# Substitutions in a minibinder against flagellar FliJ

The target is the flagellar FliJ protein from Dyella.

Target sequence: MSGRKQHAYEVALRMARVKELRAQMALAESVDKEQTAKQHVETVEAAREKVSLAVHACVVDERPVDLARYELLTQLSSALTDTWQHANNKLAQAAQQRTEKASENVQAKRHRERVHEHLDDVRLVLAHERAAKAMEEGVELWLESRGEAP

Starting binder sequence: DVNAIKGLDLIQAFIDLANKKGILTDDQIEDVAEFFAENAPPEALIEAAEKKIEFYESGGQGESDVGALVTPEERVEALKKMVEFLEKLL

Predicted structure:
């Protein structure tokens, strides 16, 4: 019974270690994806700032004001604002995924720890049974050496 | 690659502009190309534009293309002109 239980927990521990490793890899991937999404937001923000400065310059620096260019840049600013909103939504999604993967990693670690603890408990019981059996055999041999056994 | 992603983001903004405004003039496309080249390498922008050309030539349609003032063929034409202007900046 205990030998079968020990083997079952040894298999379960191996499986739990694999699951934990996969959770660690998934978390690392989610961190990279979040960083990439953040870089997207930063790029679009930089482009929006440059277009905004160019729109301002059309009104302040140019005489006569080039209305066609002003309209184009204003429309480009609007398109970049839409892109910025999509980039921020994707960043929020990536941040949520990282949080979920971090939680899954903690849960996989805790599960592996629980399986390891159960295996340690089974091994302790088996060690106790072996020691008790060895003591019984030692007593039996001692009695035989004294000629007291039937 | 970080530059490839920057290129795709900016080229998507160009597509969104064309979808809302309609057919863009050569001067308008040149102005946008110059602004984008200040924010991403021309090589990355060209690669992104070529990927979008392939997407539309294969019959692809993105969510932002619904209700657009330009056809997929007109969108491809604008992207090809964008590539031509970006190649002058290499």
């Amino acid at each position: 019974m205990s030998g079968r239980k020990q083997h079952a927990y040894e298999v379960a521990l191996r499986m739990a270690r694999v699951k934990e490793l996969r959770a660690q890899m998934a978390l690392a991937e989610s961190v990279d994806k979040e960083q990439t999404a953040k870089q997207h937001v930063e790029t679009v923000e930089a482009a929006r700032e440059k277009v905004s400065l160019a729109v301002h310059a059309c009104v302040v620096d140019e005489r006569p004001v080039d209305l066609a260019r002003y309209e184009l840049l204003t429309q480009l600013s609007s398109a970049l604002t839409d892109t910025w909103q999509h980039a921020n939504n994707k960043l929020a999604q990536a941040a949520q995924q990282r949080t979920e993967k971090a939680s899954e990693n903690v849960q996989a670690k805790r599960h592996r720890e629980r399986v390891h603890e159960h295996l340690d408990d089974v091994r302790l019981v088996l060690a106790h049974e072996r020691a008790a059996k060895a003591m019984e055999e030692g007593v039996e041999l001692w009695l035989e050496s004294r000629g007291e056994a039937p | 690659d970080v530059n490839a992603i920057k290129g795709l983001d900016l080229i998507q903004a160009f597509i969104d502009l064309a979808n809302k405004k309609g057919i863009l003039t050569d001067d308008q496309i040149e102005d946008v190309a110059e602004f984008f080249a200040e924010n991403a390498p021309p090589e990355a922008l060209i690669e992104a534009a070529e990927k979008k050309i392939e997407f539309y030539e294969s019959g692809g349609q993105g969510e932002s293309d619904v209700g657009a003032l330009v056809t997929p063929e007109e969108r491809v034409e604008a992207l090809k002109k964008m590539v031509e202007f970006l190649e002058k900046l290499l």

All structures and binding effects here are predictions, not measurements, and may be mistaken.

## Trial 1: L to G at position 17

Replacing the binder's L17 with glycine is predicted to weaken binding greatly. The leucine, in helix 1, rests against target L72, Q75 and L76, and the variant has no reliable pose. Glycine probably both removes hydrophobic packing and loosens the helix. The starting design remains the incumbent, the best so far.

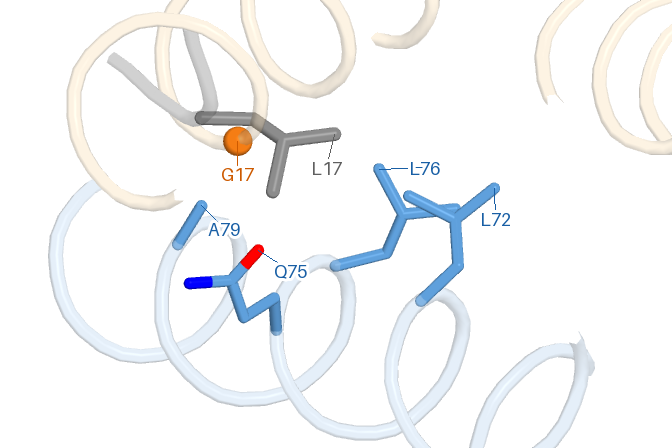
L to G at position 17, with the old side chain gray, the new residue orange and target L72, Q75, L76 and A79 blue. The close-ups each come from a single predicted structure, whose polar contacts are dashed; some don't hold up in repeat predictions, and the text doesn't count them.

## Trial 2: L to E at position 8

Glutamate in place of L8 is predicted to strengthen binding, and this variant becomes the incumbent. The helix 1 leucine has no steady target contact, and E8 only grazes target H40. Elsewhere, binder I5, V32 and F35 gain packing, while V2 and L17 lose some and D31 loses its salt bridge to target R69. These mixed changes do not clearly explain the gain.

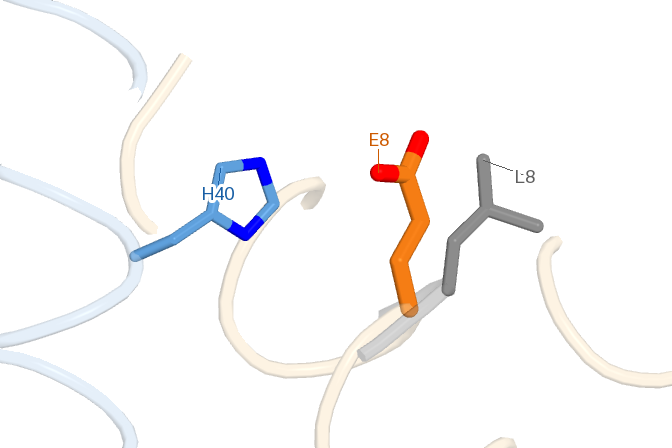
L to E at position 8, beside target H40.

## Trial 3: K to H at position 6 and Q to F at position 28

Together, these substitutions are predicted to weaken binding sharply. In the incumbent, K6 in helix 1 lies against target T43, and Q28 in helix 2 against target L72. The variant cannot be placed with confidence, and the two effects cannot be separated.

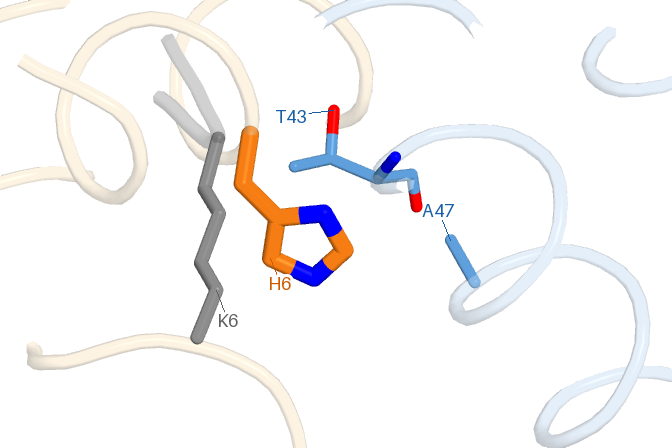
K to H at position 6, with target T43 and A47.

## Trial 4: Q to Y at position 28

Tyrosine alone at position 28 is predicted to weaken binding severely. Binder Q28 contacts target L72, whereas the variant finds no dependable pose. An aromatic ring may be too bulky here, which could also contribute to the previous result.

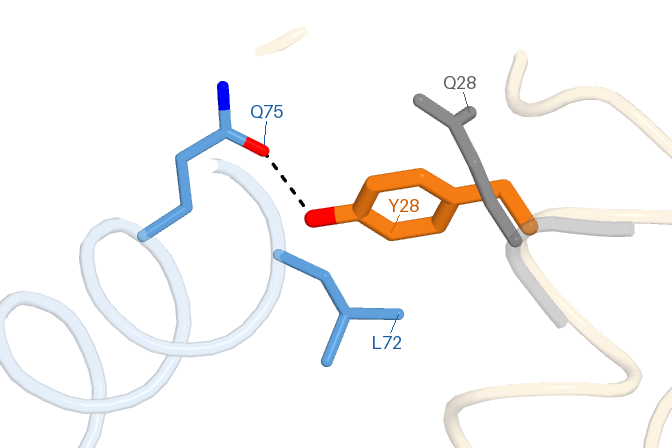
Q to Y at position 28, with target L72 and Q75.

## Trial 5: D to G at position 9 and F to M at position 35

This pair is predicted to weaken binding greatly. Binder D9 hydrogen-bonds to target H40 and packs against V44, but G9 scarcely reaches either. In helix 2, F35 meets target K50, V51 and L76, while M35 meets V51 and L73. Binder N39 also loses its hydrogen bond to target K50. Either substitution could be responsible.

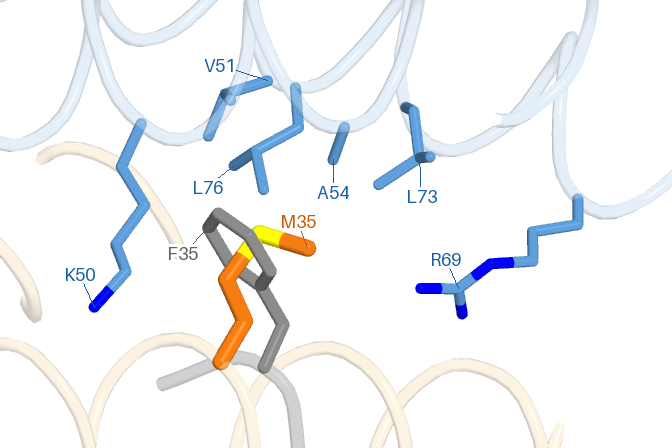
F to M at position 35, with target K50, V51, A54, R69, L73 and L76.

## Trial 6: N to R at position 39

Changing N39 in helix 2 to arginine is predicted to weaken binding. Both side chains lie against target K50, but only asparagine hydrogen-bonds to it. The lost bond and a positive charge beside lysine are plausible causes.

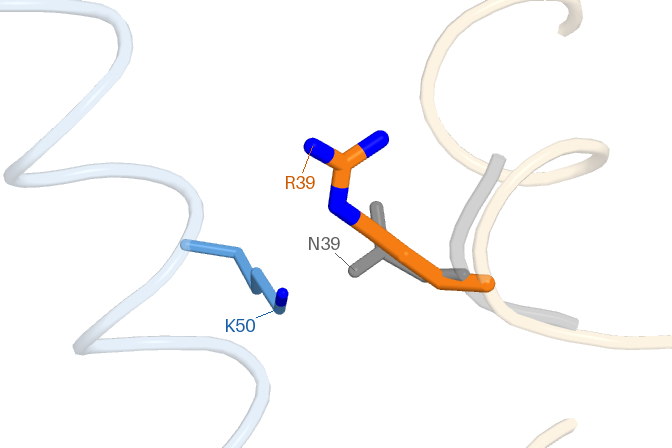
N to R at position 39, beside target K50.

## Trial 7: A to E at position 13 and E to Y at position 63

The double substitution is predicted to weaken binding greatly. Binder A13 sits against target L80, and the loop residue E63 brushes target H86. No trustworthy pose emerges for the variant. Forcing a charge against leucine may be costly, although its effect is not isolated.

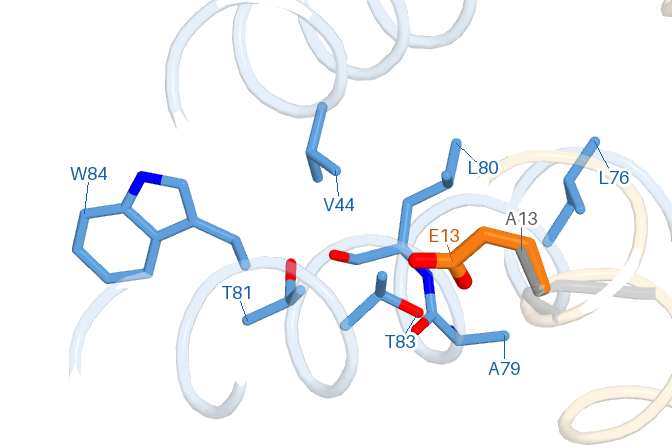
A to E at position 13, overlaid on the earlier pose, with target V44, L76, A79, L80, T81, T83 and W84.

## Trial 8: I to Q at position 5

Glutamine at position 5 is predicted to weaken binding sharply. Binder I5, early in helix 1, packs against target Q39, H40 and T43, and the variant's placement is uncertain. Even these polar residues offer carbon surfaces, which a branched hydrophobic side chain probably covers better.

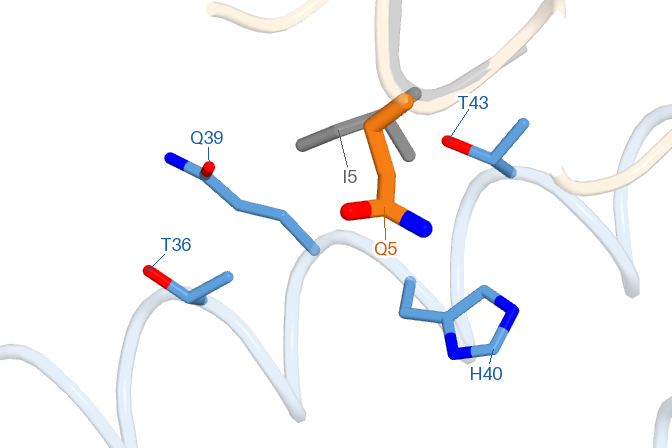
I to Q at position 5, with target T36, Q39, H40 and T43.

## Trial 9: D to F at position 31

Replacing D31 with phenylalanine is predicted to strengthen binding. The helix 2 aspartate only skims target R69 and L72, while F31 packs against both and reaches L73. The ring plausibly covers the leucines and the arginine's hydrocarbon stem. F31 joins E8 in the incumbent.

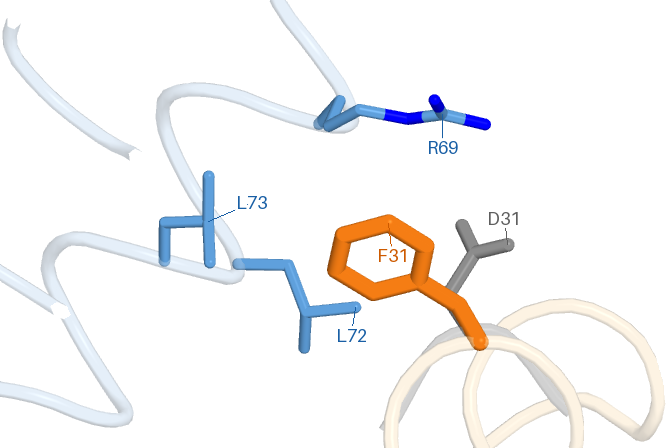
D to F at position 31, with target R69, L72 and L73.

## Trial 10: Q to Y at position 28

On the new incumbent, tyrosine at position 28 is again predicted to weaken binding severely. Binder Q28 still contacts target L72, and the variant still lacks a reliable pose. Nearby F31 apparently does nothing to accommodate it.

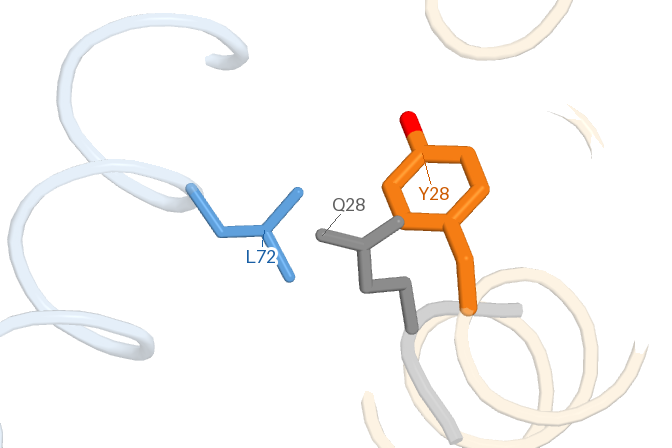
Q to Y at position 28, beside target L72.

## Trial 11: Q to W at position 28

Tryptophan at the same position is predicted to weaken binding greatly. With the glutamine against target L72 replaced, no convincing complex is modelled. The result fits a site with little room for rings.

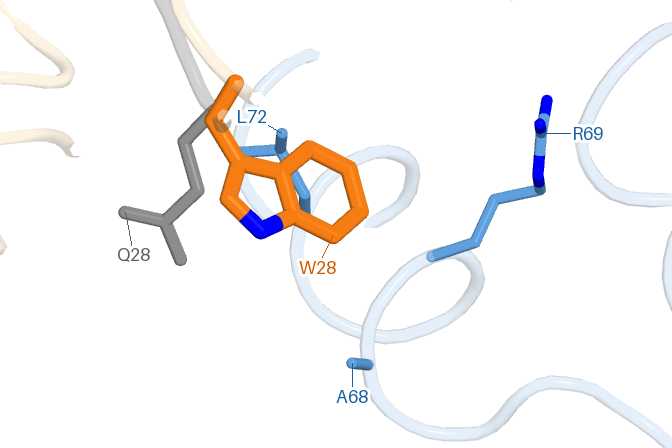
Q to W at position 28, with target A68, R69 and L72.

## Trial 12: N to D at position 39

Exchanging N39 for aspartate is predicted to weaken binding sharply. The asparagine hydrogen-bonds to target K50, and the variant has no dependable pose. Aspartate might be expected to pair with that lysine, so the contacts leave this result unexplained.

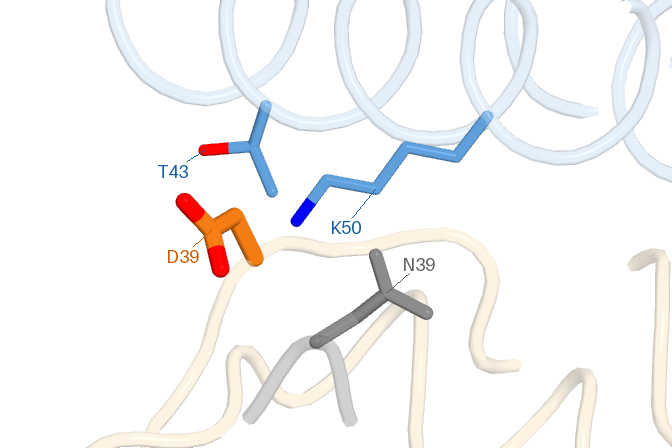
N to D at position 39, overlaid on the earlier pose, with target T43 and K50.

## Trial 13: D to S at position 9 and D to N at position 16

These helix 1 substitutions are predicted to weaken binding greatly. Binder D9 hydrogen-bonds to target H40, while D16 bonds to target T83 and lies against A79. The variant, lacking both negative charges, cannot be placed reliably, and neither substitution can be singled out.

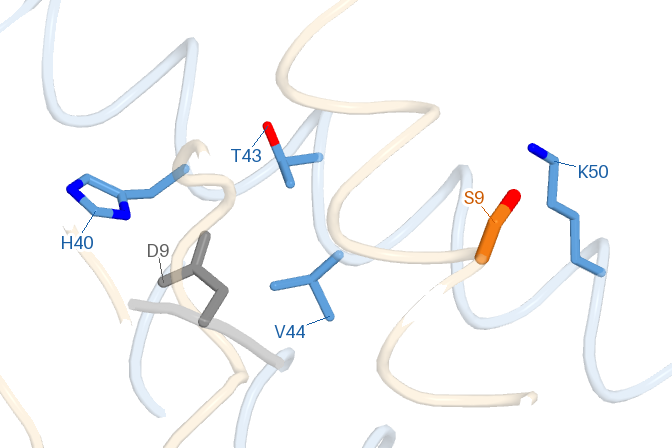
D to S at position 9, overlaid on the earlier pose, with target H40, T43, V44 and K50.

## Trial 14: D to S at position 9 and N to M at position 39

This combination is predicted to strengthen binding, and both substitutions enter the incumbent. Binder S9 keeps the hydrogen bond to target H40 and packs against T43 in place of H40 and V44. Binder M39 gives up the hydrogen bond to target K50 but stretches across A46, A47 and K50, a surface that plausibly suits a flexible nonpolar chain. Binder I5, L10 and F35 also gain packing, while V32 loses some.

Neither substitution earns the credit alone. Since S9 also appears in the previous trial, however, the contrast suggests that losing D16, gaining M39 or both matter.

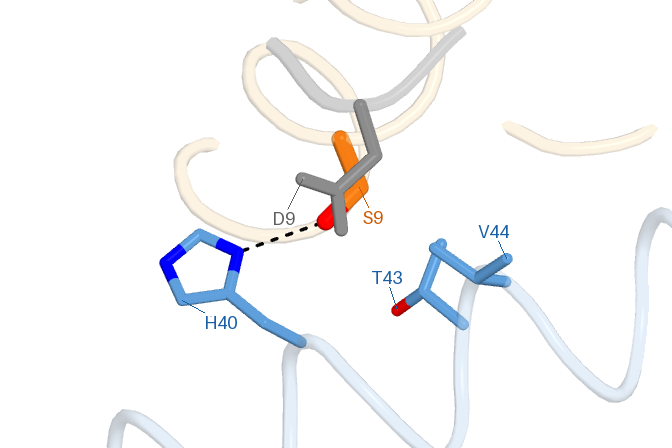
D to S at position 9, with target H40, T43 and V44.

## Trial 15: S to R at position 9

Arginine in place of S9 is predicted to weaken binding severely. The serine engages target H40 and T43, whereas R9 holds no steady contact. The pose shifts, and binder I5, L10 and L17 lose packing. A long, positive side chain probably fits poorly here.

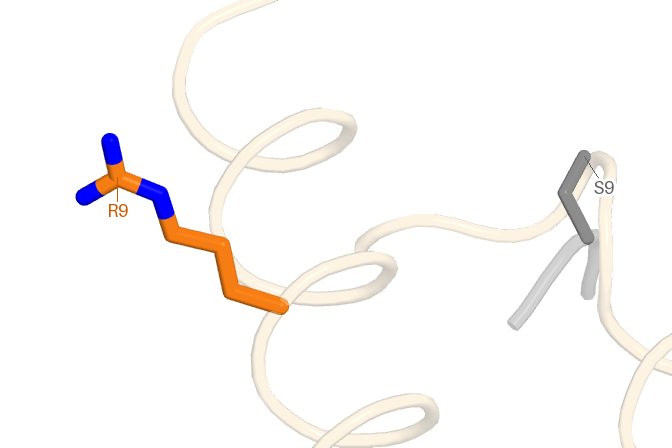
S to R at position 9, with the old binder overlaid on the new pose and no target residue close enough to draw.

## Trial 16: L to Q at position 10

Changing L10 in helix 1 to glutamine is predicted to weaken binding. The leucine rests against target T43, but Q10 makes no lasting contact. Binder S9 trades its packing against T43 for a hydrogen bond, and I5 and M39 lose some contact. The new bond apparently cannot offset the lost packing.

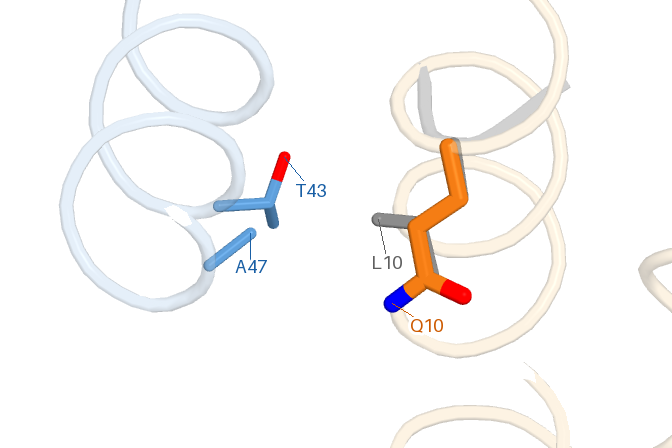
L to Q at position 10, with target T43 and A47.

## Trial 17: A to E at position 4

With glutamate replacing A4, binding is predicted to stay about the same, and the incumbent stands. Neither side chain at this helix 1 position steadily touches the target, which probably explains the tolerance.

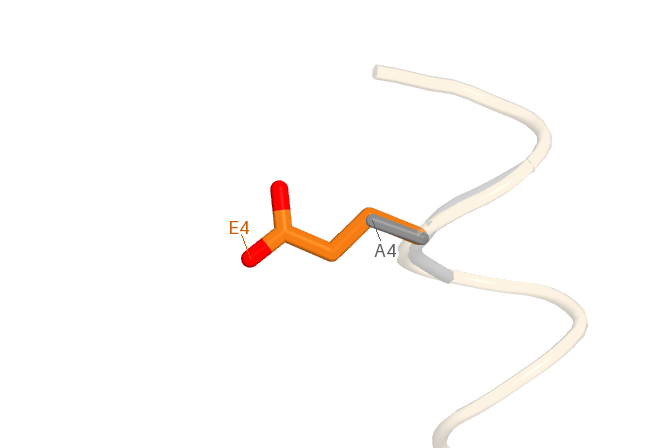
A to E at position 4, with no target residue close enough to draw.

## Trial 18: I to K at position 5 and L to V at position 17

Jointly, these substitutions are predicted to weaken binding greatly. Binder I5 packs against target T36, Q39 and H40, while K5 only brushes T36 and T43. Binder S9 and L10 lose their contacts too. V17 retains the leucine's partners, target Q75 and L76, so position 5 is the likelier cause, though it is not isolated.

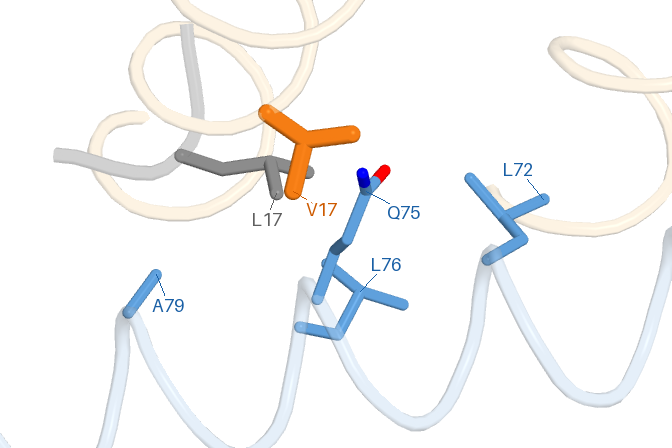
L to V at position 17, with target L72, Q75, L76 and A79.

## Trial 19: K to E at position 20 and S to Q at position 64

This pair is predicted to leave binding essentially unchanged and is not carried forward. In helix 1, E20 keeps the lysine's hydrogen bond to target S78 but replaces its salt bridge to D82 with an encounter between like charges. In the binder's loop, Q64 packs against target H86, which S64 only grazes, and E63 joins it. The loss and gain may cancel.

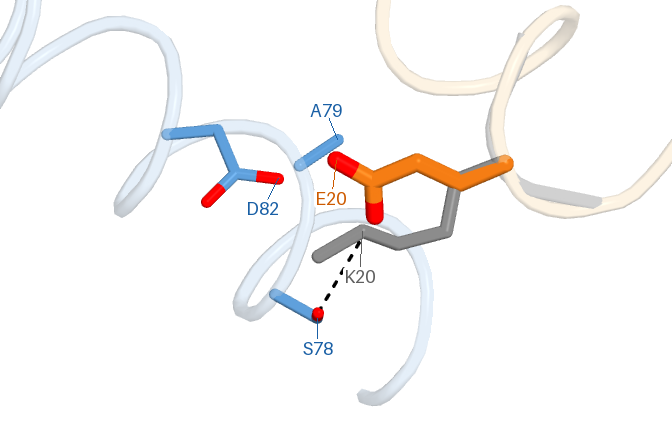
K to E at position 20, with target S78, A79 and D82.

## The final design

The best design overall comes from trial 14 and is predicted to bind far more strongly than the start. It carries L to E at position 8, D to S at position 9, D to F at position 31 and N to M at position 39.

Final binder sequence: DVNAIKGESLIQAFIDLANKKGILTDDQIEFVAEFFAEMAPPEALIEAAEKKIEFYESGGQGESDVGALVTPEERVEALKKMVEFLEKLL

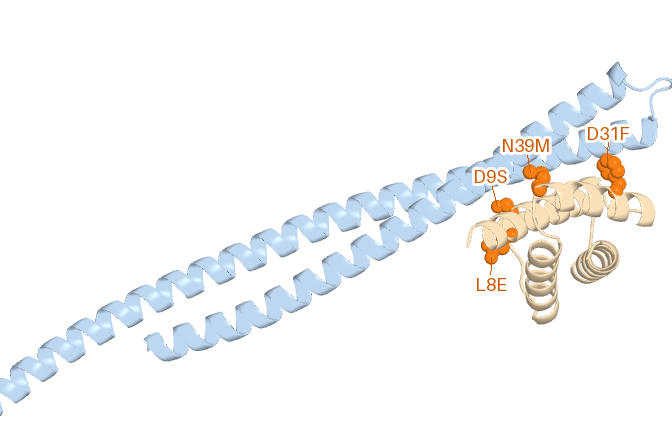
The final complex, with the target pale blue, the binder pale orange and the side chains that differ from the start as orange spheres.

## What this target wants from a binder

The predictions favor two binder helices that lay nonpolar side chains along the target's helical surface. On helix 1, they favor hydrophobic I5 against target T36, Q39 and H40, L10 against T43, and L17 against Q75 and L76, probably with a small residue at 13 facing L80. On helix 2, aromatic F31 covers target R69, L72 and L73, and F35 spans K50, V51, A54, L73 and L76. Flexible M39, favored together with S9, lies over target A46, A47 and K50.

Polar contacts complete the modelled interface. Binder S9, D16 and K21 hydrogen-bond to target H40, T83 and Q75, respectively, and binder K20 and E38 form salt bridges with target D82 and K50.

The predictions disfavor aromatic rings in place of binder Q28, glycine at 17, glutamine at 5 or 10, arginine at 9, and either arginine or aspartate at 39.